Editing a minibinder against a Sphingomonas NUDIX hydrolase

Target, the NUDIX hydrolase (possibly one domain of it): MTLQSAAIPYRIDEAGEVAVLLVSSRTQGRWILPKGKIGARMMARRSAEREAFEEAGVLGRIGREPVGSYRQPIGGGTDRGEVLVVHAFALRVTDELDVWQEMHQRQRKWFTIKEALRAVRDPEIKKMIRKFRSYLKQSARSEMPSAAD

Starting binder, 67 residues: MIKTETKVITLTAQGKEYPVEVWMLKEGDKLILKVYPLEPDEETGEVFFAQTYEELTKKAEEWLAKQ

Folding the sequences together gives this model.
């Protein structure tokens, strides 16, 4: 079993609409989360921050606990019994760089949650985006309890 | 070619040494970014932009002096 971490880079506009930042995969150009191997003696959330910086050119405030995990086949979709387990962390973006390490190997694009669910083809990543939507909704309700219901 | 460098360096502020992890980005119009893993590792650090390494480390040391 191989462990990796991913960032879910996001922003919330003035109207409260949530957008996530996705990157294209290097081989097939599919929309995925920025992710990579967890560095030696590095916390998973720090590795997720670093992958967002290197792959997507963004910095921000990383969540202390993962949103959840998802699985990906090793070797670009061949199901040979080896899988990656990817821990995903919410990253509230504060800085979007114009120049970054992988800008020539990857596209990056902001999607609303609905757009992301349509654009992502990997069912595991779709499931993670749905979990992230719920995660944000639960976090908002915890900080600002709903009015008298 | 755009290369990100990640390493641990030692910065000095007010006569005290601080080991910090840095993430640096080099390009023609250099964008240099820093993240400080202060101990305990609960700090997110601080981001600095500069055209040279010396300017970047000076900004980071000035920030450390205020902590």

The site spans a target helix bearing R46, E49, R50 and F53, a strand around L59, and the stretch from L97 to H104. The binder presents a β-sheet to it, with I2 against target V99, W100, Q101 and M103, and T4 hydrogen-bonded to target Q101. Nothing here is measured: structures and binding outcomes are all computational predictions. Each step is compared with the parent, the best design up to that point.

Step 1. L25→F edits the binder's second strand, where leucine rests against target W100. The modelled interface deteriorates. The variant has no reliable pose, so its contacts are unknown, but a rigid ring may be too bulky for this spot.

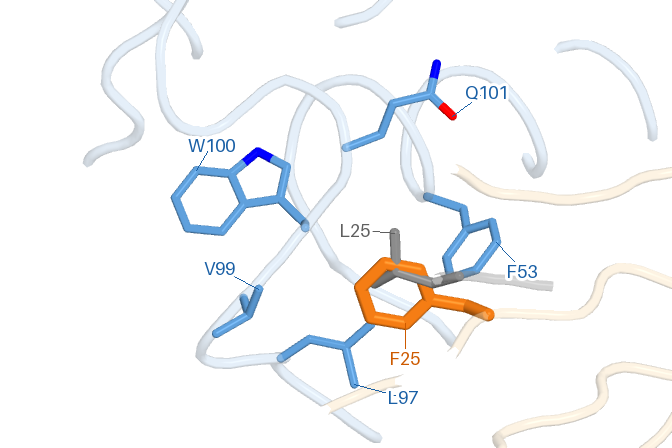
L25→F near target F53, V99, W100 and Q101, with the old side chain gray, the new one orange and target residues blue. In every panel, a dashed line is a polar contact in that particular model; some don't hold up in repeat predictions, and the text doesn't count them.

Step 2. W23→Y changes a second-strand tryptophan that lies across target R46, E49, R50, F53 and L59. Here the modelled interface deteriorates sharply, and no dependable pose emerges. Tyrosine is still aromatic, but probably cannot cover as much of the patch as the two fused rings do.

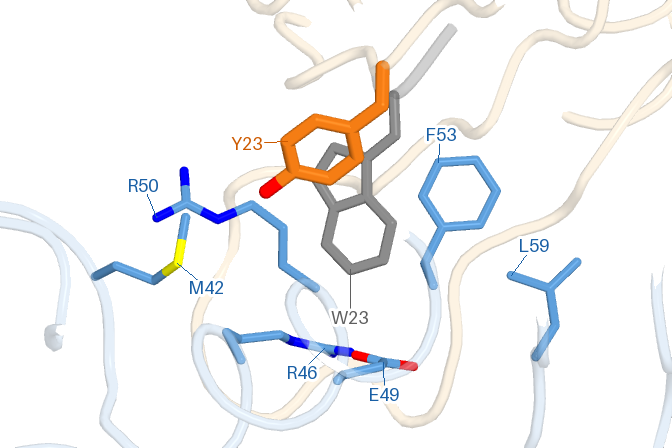
W23→Y among target R46, E49, R50, F53 and L59.

Step 3. E21→D shortens a second-strand side chain that forms a salt bridge with target R46. The modelled interface holds about level, and the parent stays. Aspartate makes no lasting target contact, which suggests the bridge contributes little, as is common for exposed ion pairs.

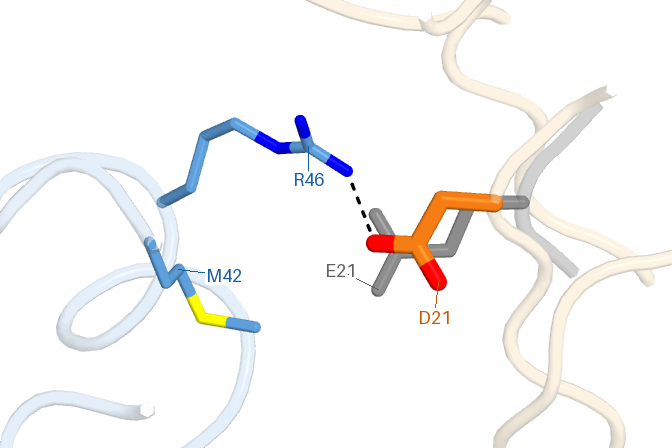
E21→D beside target M42 and R46.

Step 4. E42→A trims a binder loop residue that only grazes target R45. There is no appreciable change in the modelled interface, and the edit is not kept. Alanine makes a backbone hydrogen bond to that arginine, so the glutamate side chain seems dispensable.

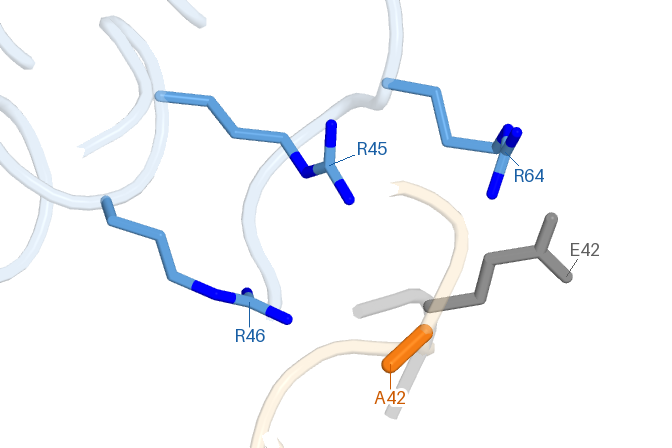
E42→A near target R45, R46 and R64.

Step 5. P37→R replaces a third-strand proline that just brushes target R46. The modelled interface improves greatly, and this becomes the parent. The arginine forms a salt bridge with target E49 and packs against both E49 and R46, despite sharing the latter's charge. The pose shifts too: binder L25, I32 and V35 gain target Q101, V99 and L59 respectively, while binder I2 leaves target W100 and binder E27 leaves target V99. The benefit may come from the ion pair, the reseating and the removal of proline from a strand.

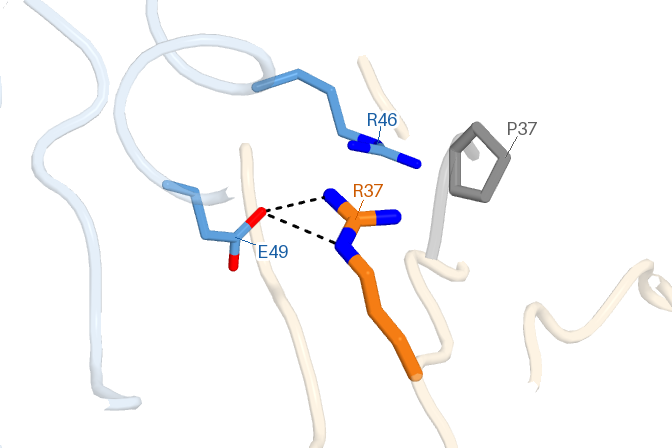
P37→R with target R46 and E49, the old binder superposed on the new pose.

Step 6. T57→V swaps a hydroxyl for a methyl in the binder's helix, at a position with no steady target contact. The result is a large deterioration of the modelled interface. Valine makes no contact either, yet binder R37 loses its packing on target R46, and binder F49 on target E49. The effect is presumably indirect, and the contacts do not reveal its cause.

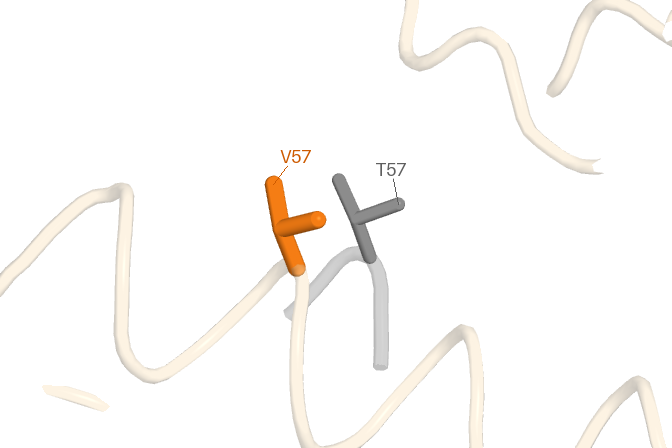
T57→V, with no target residue close enough to draw.

Step 7. W23→F puts a single nonpolar ring where tryptophan now contacts target R50, F53 and L59. The modelled interface deteriorates severely, leaving no trustworthy pose. Since tyrosine fares similarly, the likely problem is the loss of the indole's size and shape rather than the presence of a hydroxyl.

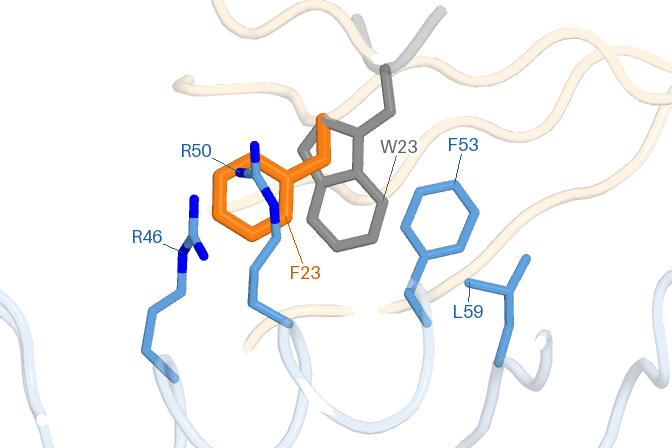
W23→F near target R46, R50, F53 and L59, the variant superposed on the parent's pose.

Step 8. L25→Q introduces an amide where leucine packs against target F53, W100 and Q101. A steep deterioration of the modelled interface follows. Glutamine keeps only F53, and other contacts go, including binder I32 on target V99 and binder F49 on target E49. A polar tip probably suits this largely hydrophobic patch poorly.

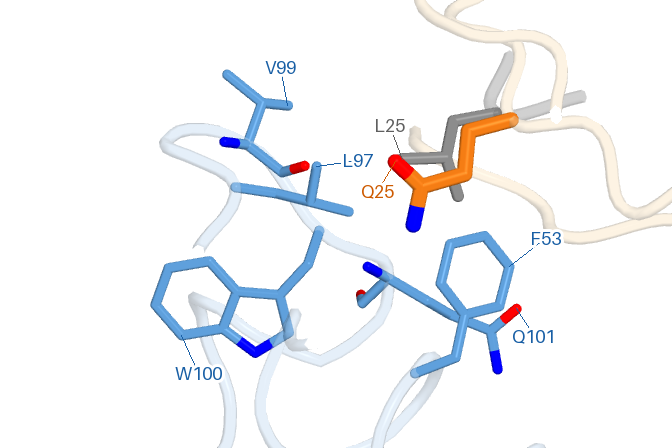
L25→Q near target F53, L97, V99, W100 and Q101.

Step 9. I32→F enlarges a third-strand residue that sits against target V99. The modelled interface deteriorates markedly. Phenylalanine finds no steady partner, and binder T6, E21 and V35 lose their links to target R50, R46 and L59. Such scattered losses suggest the ring disturbs how the sheet is seated.

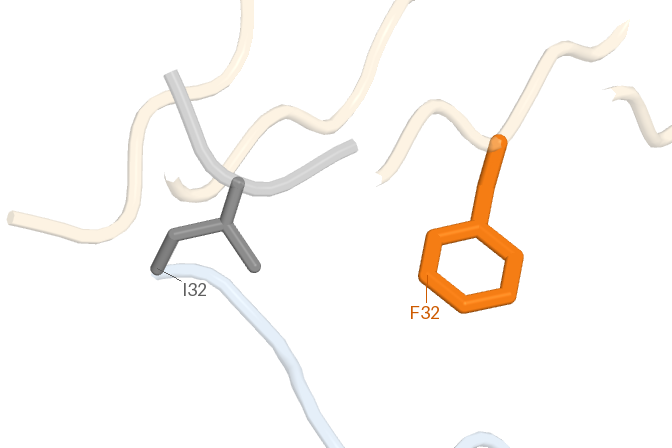
I32→F, the old binder superposed on the new pose, with no target residue close enough to draw.

Step 10. R37→V exchanges the arginine that packs on target R46 and pairs with target E49 for a short, strand-friendly residue. This time the modelled interface deteriorates heavily. Valine reaches neither partner, and rearrangements elsewhere, including a salt bridge from binder E39 to target R46, do not compensate. Arginine's reach and charge therefore seem to matter beyond simply replacing proline.

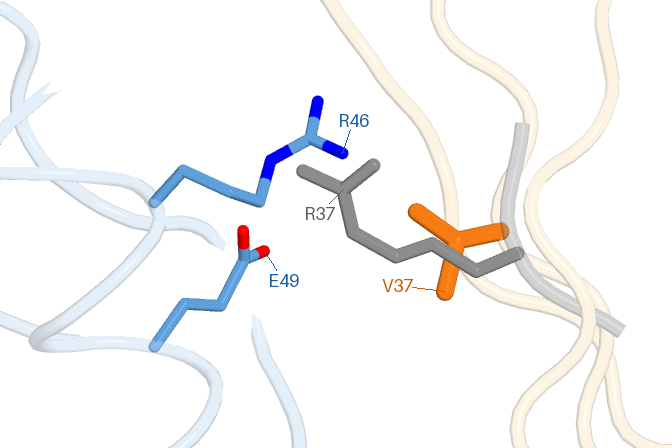
R37→V beside target R46 and E49.

Step 11. F49→K places a charge on the binder's fourth strand, where phenylalanine contacts target E49 and L59. The modelled interface deteriorates. Lysine keeps L59 and gains a salt bridge with target D95, but gives up E49, while binder T6 and E21 lose their polar links to the target helix. The new ion pair apparently cannot replace a broad ring.

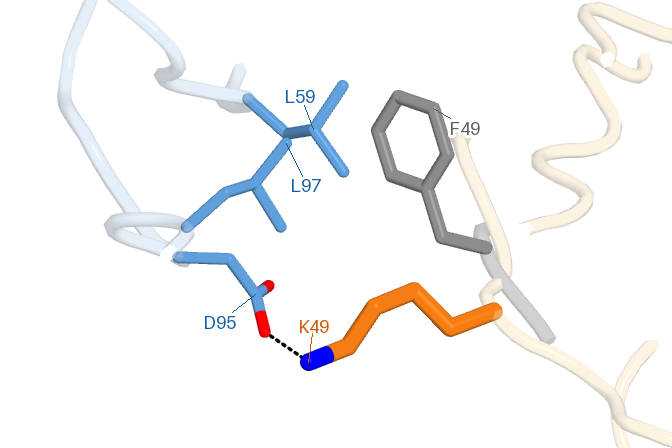
F49→K near target L59, D95 and L97, the old binder superposed on the new pose.

Step 12. G45→Y adds a large side chain to a binder loop that lightly touches target R45 and I62. The modelled interface deteriorates substantially. Tyrosine hydrogen-bonds to the backbone of target G60, but the pose moves, and binder T6, L25 and R37 lose contact with target R50, Q101 and R46. The loop may need glycine's small size or its backbone freedom.

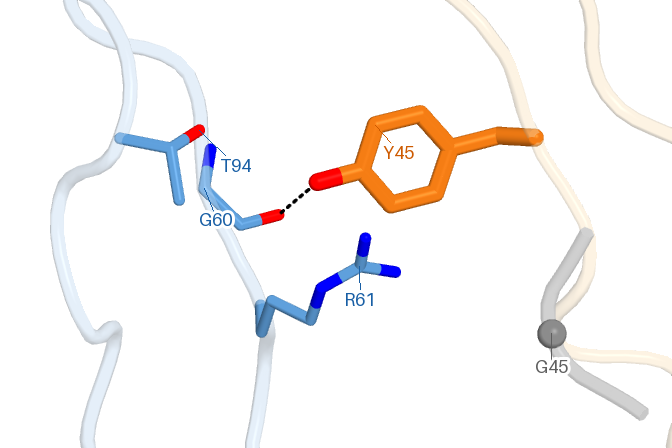
G45→Y near target G60, R61 and T94, the old binder superposed on the new pose.

Step 13. W23→K substitutes a flexible, charged chain for the ring lying on target R50, F53 and L59. The modelled interface deteriorates drastically, with no credible pose to inspect. As with the smaller aromatics, lost surface is the likely cause, and a positive charge near the target's arginines may add to it.

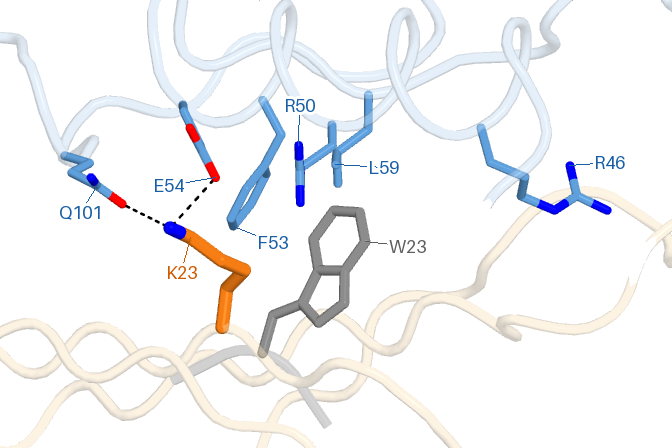
W23→K among target R46, R50, F53, E54, L59 and Q101.

Step 14. A60→L enlarges a residue in the binder's helix that has no steady target contact. The modelled interface improves, and the edit joins R37 in the parent. Leucine makes no steady target contact either. Binder L25 trades target F53 for V99, and binder E42 lets go of target M43 and R45. Better packing within the binder is possible, but the contacts do not explain the gain.

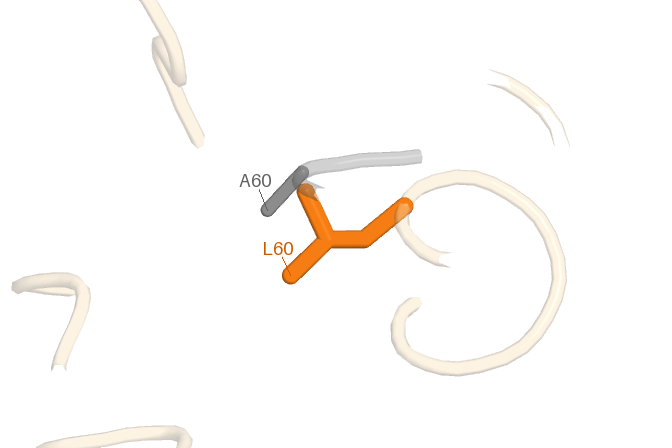
A60→L, with no target residue close enough to draw.

Step 15. L25→I moves the branch point of the side chain now touching target V99, W100 and Q101. With this isomer, the modelled interface deteriorates. Isoleucine keeps V99 and picks up target F53, but loses W100 and Q101. Taken with phenylalanine and glutamine, this suggests the position needs leucine's shape as well as its hydrophobicity.

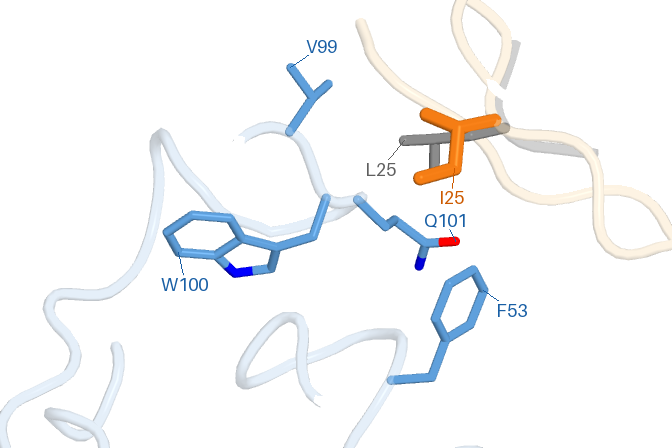
L25→I near target F53, V99, W100 and Q101.

Step 16. F49→M replaces the binder ring that covers target E49, L59 and G60. The modelled interface deteriorates. Methionine retains E49 and L59 but not G60. Like lysine, it is a flexible chain, and probably a poor substitute for a flat, rigid surface.

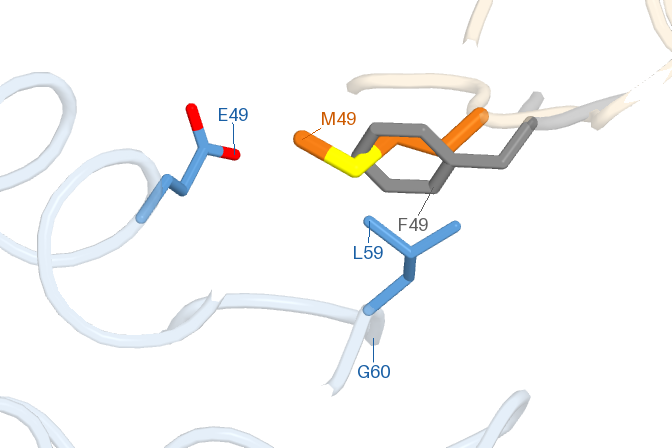
F49→M against target E49, L59 and G60.

Step 17. V35→A shrinks a third-strand residue in contact with target F53 and L59. The outcome is a deterioration of the modelled interface. Alanine reaches only L59, so the missing methyl groups likely leave a gap beside F53.

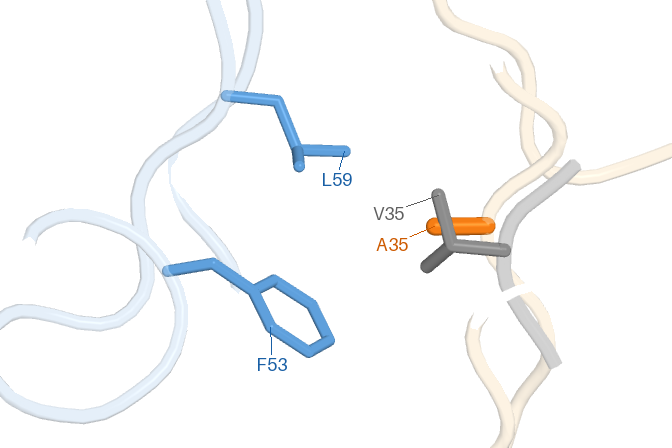
V35→A beside target F53 and L59.

The best design overall carries P37→R + A60→L. Its modelled interface is much improved over the start and is predicted with confidence.

Final binder: MIKTETKVITLTAQGKEYPVEVWMLKEGDKLILKVYRLEPDEETGEVFFAQTYEELTKKLEEWLAKQ

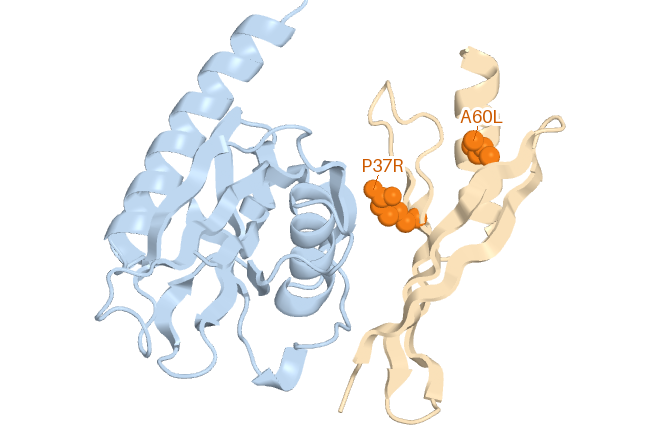
The final complex, with the target pale blue, the binder pale orange and the side chains changed from the start as orange spheres.

For this target, the predictions favor a sheet that covers F53 and L59 with closely fitting nonpolar side chains: tryptophan at binder position 23, valine at 35 and, over target L59 and G60, phenylalanine at 49. Toward target V99 to Q101 they favor leucine at binder 25, with isoleucine at 32 alongside V99. Binder 37 does best with arginine, long enough to pair with target E49. Away from the interface, they prefer threonine to valine at binder 57 and leucine to alanine at 60. Binder I2 and T4 also engage target Q101 but are untested, while E21 and E42 tolerate the edits tried.

The predictions argue against replacing binder W23 or L25, shrinking V35 or R37, swapping F49 for a flexible chain, or putting a ring at 32 or 45. A new salt bridge or hydrogen bond is not expected to pay off if it costs packing elsewhere.